User: The target is Caenorhabditis elegans vitellogenin-1: SVCKVQKNQIRTFDDVLYNTPLTTCYSLIAKDCSEEPTFAVLSKKTEKNSEEMIIKVIRGEQEIVAQLQNEEIRVKVDGKKILSEDYSAHQIERLGESDIVIELPEGEVRFDGYTIKTQLPSYSRKNQLCGLCGNNDDESTNEFYTSDNTETKDIEEFHRSYLLKNEECE

My starting antibody Fv is: VH: EVQLVQSGAEVKKPGSSVKVSCKASGGTFSSYAISWVRQAPGQGLEWMGVIIPIFGKANYAQKFQGRVTITADESTSTAYMELSSLRSEDTAVYYCARGRSYRSTFDYWGQGTLVTVSS VL: NFMLTQPHSVSESPGKTVTISCTRSSGSIASNFVQWYQQRPGSAPTTVIYEDYQRPSGVPDRFSGSIDSSSNSASLTISGLKTEDEADYYCQSYDSSNHYWVFGGGTKLTVL

How does it sit?

Model: Heavy-chain Ile54 and Phe55 cover a hydrophobic patch including target Leu28, Phe39 and Ile58. CDR-H3 meets acidic target Glu61, Glu63 and Asp78, with CDR-L3 also reaching Glu61. Numbering is sequential along each chain. All structures and binding outcomes here are computed, not measured.

User: Should I worry that heavy-chain p.Ala33Val and p.Gly99Ser might wreck binding?

Model: No, predicted binding is about the same. Neither position steadily contacts the target, before or after. Elsewhere, polar contacts form while some packing disappears. The starting design remains the template, our running best.

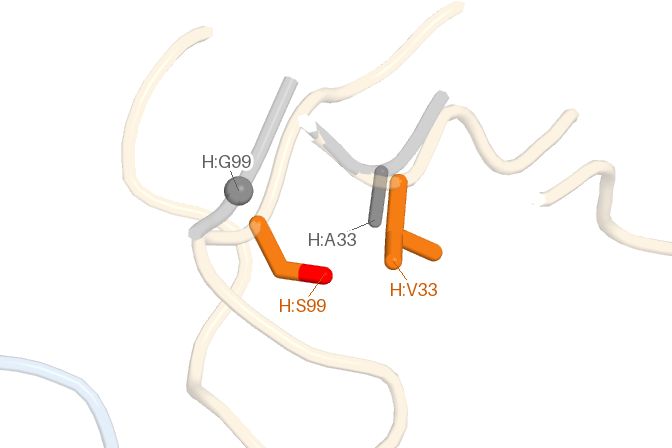
Heavy-chain p.Ala33Val and p.Gly99Ser, old side chains gray and new orange, with no target residue (otherwise blue) near enough to draw. Throughout, dashed lines are the polar contacts of just the one model drawn; the discussion ignores those that don't recur across predictions.

User: True or false: heavy-chain p.Ser31Asn, p.Arg100Val and p.Ser104Thr would boost affinity.

Model: False; predicted affinity falls sharply. In the template, these positions respectively touch target Lys56, Glu63 and Asp78. The new design cannot be placed reliably, and no single edit can be blamed.

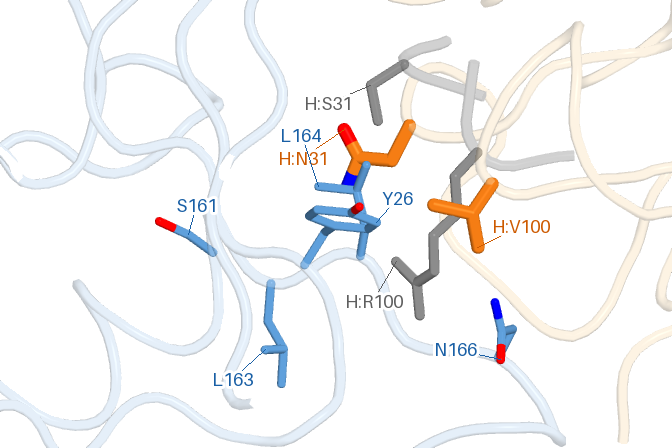
Heavy-chain p.Arg100Val and p.Ser31Asn, with the old binder overlaid on the new pose, near target Tyr26, Leu164 and Asn166.

User: Evaluate the effect of heavy-chain p.Gly99Ser alone.

Model: Predicted affinity increases, making this the template. Like glycine, the serine has no stable target contact, so its effect is presumably indirect. Light-chain Glu51 gains a salt bridge to target Lys80, although heavy-chain Ile52 slips away from target Ile58.

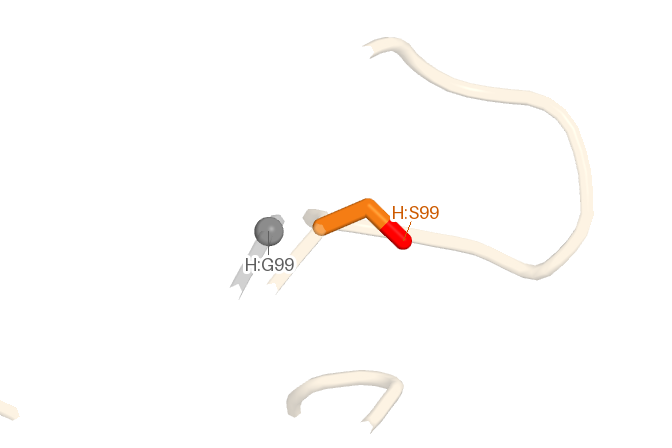
Heavy-chain p.Gly99Ser, with no target residue close enough to show.

User: Would a design with light-chain p.Phe33Tyr lose grip?

Model: No, its modelled grip stays about level. Neither ring engages the target consistently, and contacts gained elsewhere come with losses. The template stands.

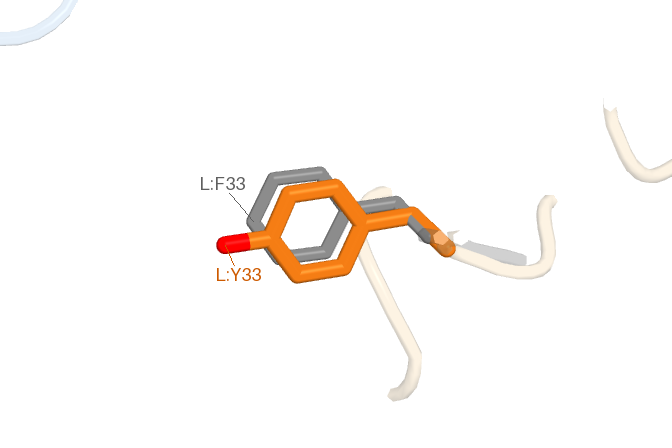
Light-chain p.Phe33Tyr, with no target residue in drawing range.

User: I'm worried about heavy-chain p.Ser99Asp, p.Arg100Lys and p.Ser104Gly. Should I be?

Model: Yes, binding is predicted to worsen greatly. Heavy-chain Arg100 forms a salt bridge to target Glu63 in the template, and heavy-chain Ser104 rests against target Asp78. The new placement is uncertain. Added negative charge near an acidic surface, or a floppier loop, might contribute.

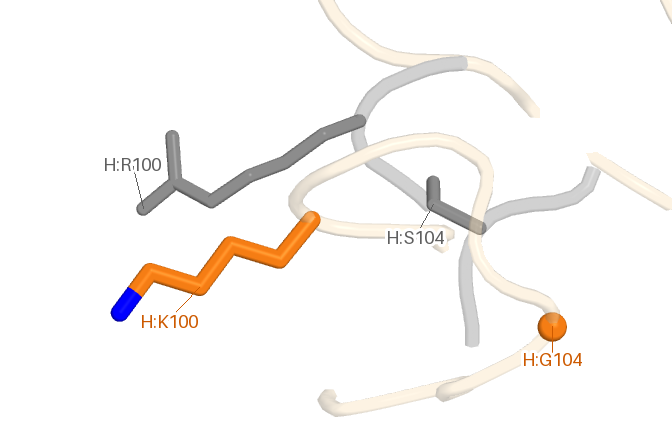
Heavy-chain p.Arg100Lys and p.Ser104Gly, with the old binder overlaid on the new pose and no target residue in range.

User: True or false: heavy-chain p.Gly26His, p.Thr28Gln and p.Phe55Asn would raise affinity.

Model: False; computed affinity drops steeply, leaving no dependable binding geometry. The template's heavy-chain Phe55 nestles against target Pro37, Phe39, Ala40 and Ile58, which small, polar asparagine probably covers poorly. But heavy-chain Thr28, which hydrogen-bonds to target Asn166, also changes, so the cause is not isolated.

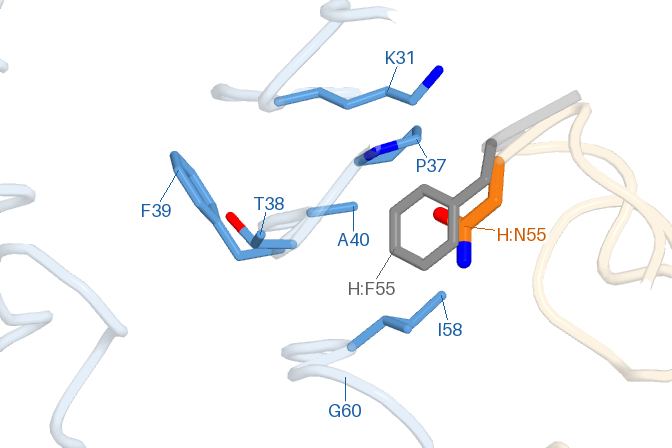
Heavy-chain p.Phe55Asn beside target Pro37, Phe39, Ala40 and Ile58.

User: Evaluate heavy-chain p.Ile52Arg.

Model: There is no discernible effect on predicted affinity, so the template stays. Isoleucine only grazes target Ile58, whereas the longer arginine lies against it. Losses elsewhere, including heavy-chain Thr28's hydrogen bond to target Asn166, may offset that.

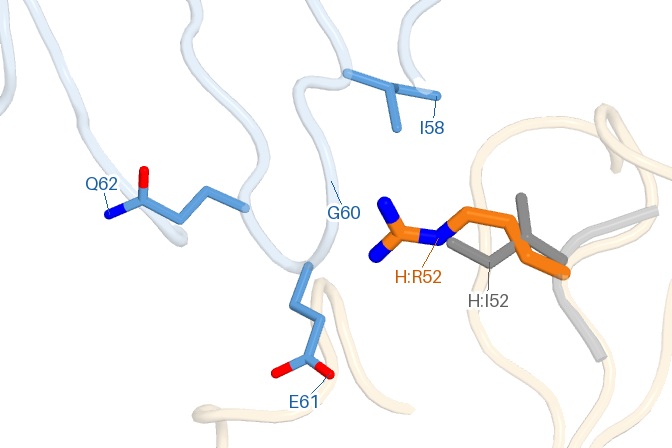
Heavy-chain p.Ile52Arg near target Ile58 and Glu61.

User: Would heavy-chain p.Ser31Ile and p.Thr105Ala with light-chain p.Asn32Asp loosen the grip?

Model: No, the predicted grip tightens slightly, and this becomes the template. Heavy-chain position 31 trades a hydrogen bond to target Lys56 for packing against target Tyr26, Leu42 and Lys56. Isoleucine plausibly suits those largely nonpolar surfaces. The other edited positions lack steady contacts but could still contribute.

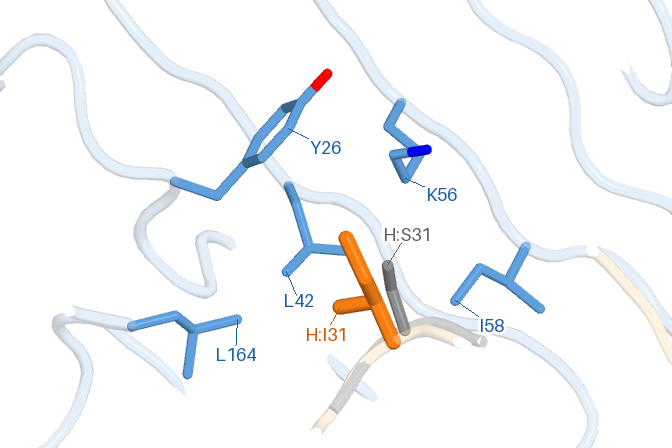
Heavy-chain p.Ser31Ile among target Tyr26, Leu42 and Lys56.

User: Might heavy-chain p.Gly26Lys, p.Gly27Gln and p.Ile54Asp wreck binding?

Model: Yes, expected binding is far weaker, with no trustworthy placement. In the template, heavy-chain Ile54 touches target Leu28 and hydrogen-bonds through its backbone to target Lys31. Burying aspartate there could be costly, though replacing the glycines might also strain CDR-H1.

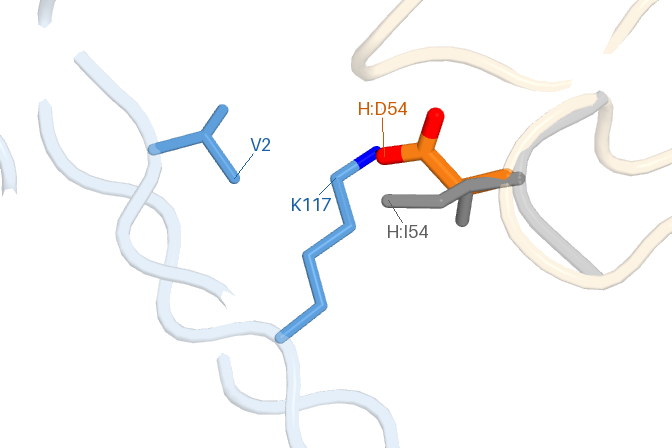
Heavy-chain p.Ile54Asp, with the old binder overlaid on the new pose, near target Val2 and Lys117.

User: True or false: heavy-chain p.Ala33Val, p.Arg100Pro, p.Ser101Asn and p.Ser104Thr with light-chain p.Phe33Tyr would boost affinity.

Model: True, predicted affinity rises, and all these edits enter the template. Replacing heavy-chain Arg100 sacrifices the salt bridge to target Glu63 but may relieve repulsion from target Lys56. Heavy-chain Asn101 packs against target Asp78 and hydrogen-bonds to its backbone, replacing serine's bonds to target Glu61 and Asp78. Light-chain Tyr33 now hydrogen-bonds to target Lys80, while the valine and threonine make no lasting contact. The tyrosine edit is neutral alone, so any benefit probably depends on its surroundings.

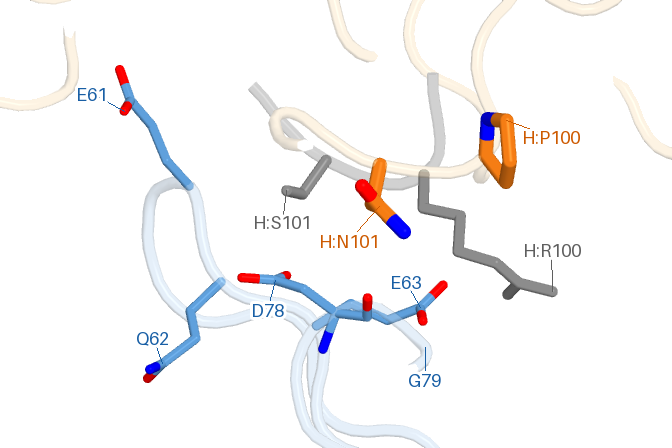
Heavy-chain p.Ser101Asn and p.Arg100Pro near target Glu61, Glu63 and Asp78.

User: How does heavy-chain p.Ile54Leu affect affinity?

Model: Computed affinity hardly moves, and the template is unchanged. Leucine keeps the backbone hydrogen bond to target Lys31 and the contact with target Leu42, adding packing against that lysine. Either hydrophobic side chain seems to fit.

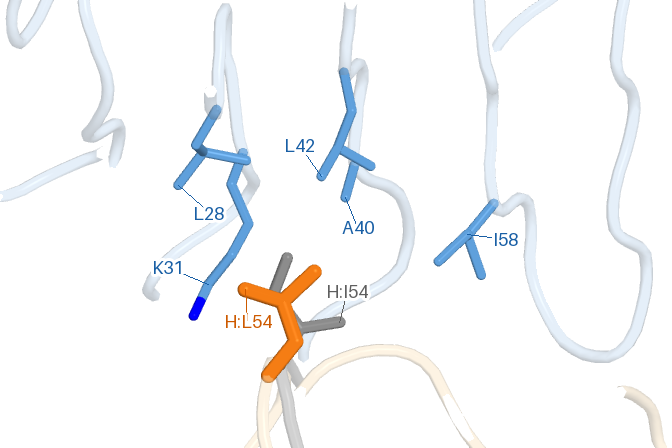
Heavy-chain p.Ile54Leu beside target Leu28, Lys31 and Leu42.

User: With heavy-chain p.Ile52Arg and light-chain p.Gln54Glu, would the design lose grip?

Model: No, its modelled grip tightens, making it the template. Arginine again settles against target Ile58, which isoleucine only brushes. Light-chain position 54 has no steady contact either way. Since arginine alone is neutral on an earlier template, the contacts do not explain the gain.

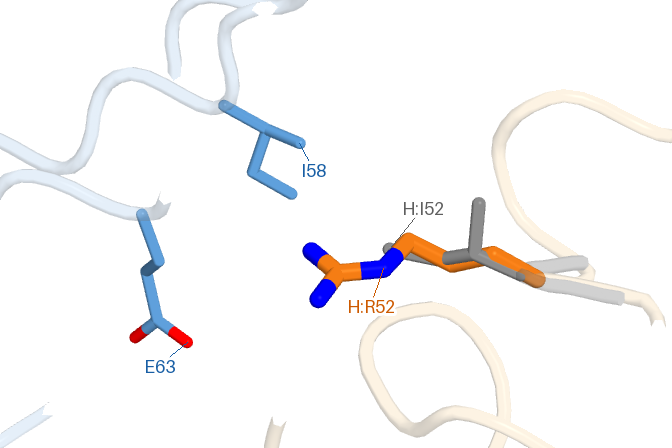
Heavy-chain p.Ile52Arg with target Ile58 and Glu63.

User: Should heavy-chain p.Asn59Tyr with light-chain p.Tyr53Asn and p.Tyr100Gly worry me?

Model: Yes, binding is predicted to worsen. None of these positions holds the target directly, before or after. Despite gains elsewhere, heavy-chain Asn101 and Arg103 lose packing against target Asp78, as does light-chain His99 against target Glu61. The replaced residues may support the binding loops.

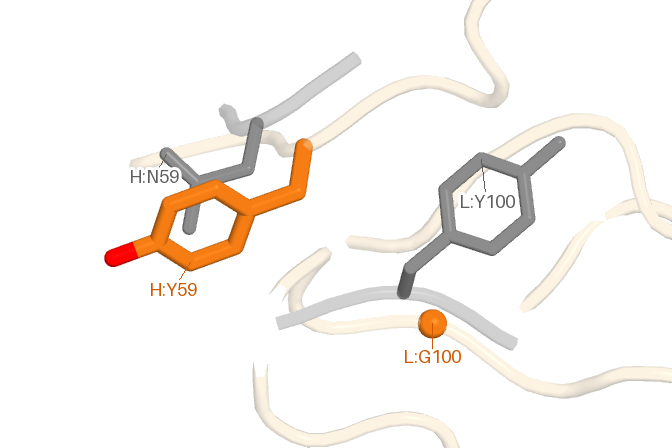
Heavy-chain p.Asn59Tyr and light-chain p.Tyr100Gly, with no target residue near enough to show.

User: True or false: heavy-chain p.Thr28Tyr and p.Ala105Pro with light-chain p.Ser96Tyr would improve affinity.

Model: False; predicted affinity stays about level, so the template holds. Heavy-chain Tyr28 exchanges threonine's hydrogen bond to target Asn166 for one to the backbone of target Tyr26, and packs more broadly. The proline makes no stable contact, and light-chain Tyr96 merely skims target Glu61 and Asp78. The extra contact brings no evident gain.

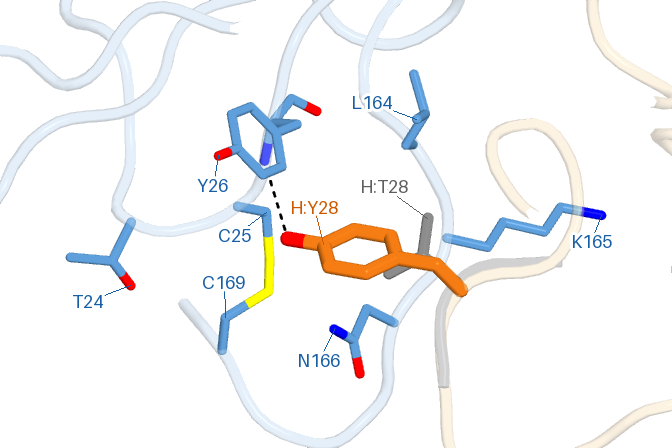
Heavy-chain p.Thr28Tyr near target Tyr26, Leu164 and Asn166.

User: Which design is best overall?

Model: The template completed by heavy-chain p.Ile52Arg and light-chain p.Gln54Glu: VH: EVQLVQSGAEVKKPGSSVKVSCKASGGTFSIYVISWVRQAPGQGLEWMGVIRPIFGKANYAQKFQGRVTITADESTSTAYMELSSLRSEDTAVYYCARSPNYRTAFDYWGQGTLVTVSS VL: NFMLTQPHSVSESPGKTVTISCTRSSGSIASDYVQWYQQRPGSAPTTVIYEDYERPSGVPDRFSGSIDSSSNSASLTISGLKTEDEADYYCQSYDSSNHYWVFGGGTKLTVL

It also carries heavy-chain p.Ser31Ile, p.Ala33Val, p.Gly99Ser, p.Arg100Pro, p.Ser101Asn, p.Ser104Thr and p.Thr105Ala, plus light-chain p.Asn32Asp and p.Phe33Tyr. Its predicted binding is far better than the starting design's, with moderate confidence in the interface.

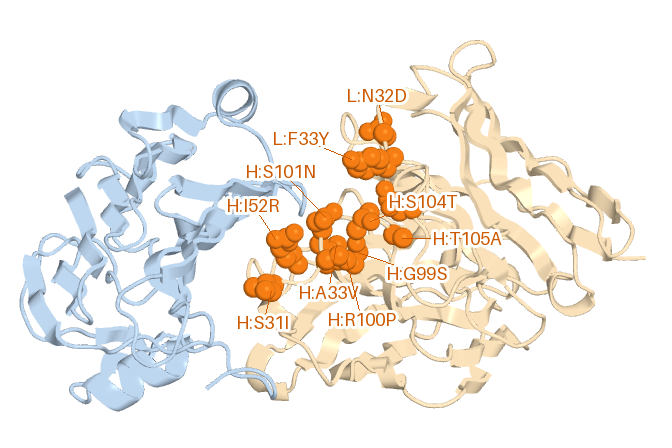
The final complex, target pale blue and binder pale orange, with side chains changed from the start as orange spheres.

User: What does this target want from a binder?

Model: The predictions favor hydrophobic heavy-chain residues over the patch around target Phe39, Leu42 and Ile58: phenylalanine at 55, isoleucine or leucine at 54, and perhaps isoleucine at 31.

Around that patch, they favor polar partners. Heavy-chain Asn101 and Arg103 meet target Asp78, heavy-chain Lys57 pairs with target Glu36, and heavy-chain Thr28 bonds to target Asn166. Light-chain Tyr94 and His99 hydrogen-bond to target Glu61, and light-chain Glu51 pairs with target Lys80.

They disfavor designs that put small polar or acidic residues at heavy-chain 54 or 55, combine aspartate at heavy-chain 99 with glycine at 104, or remove light-chain Tyr53 and Tyr100. Each warning comes from combined edits, so individual blame remains an inference.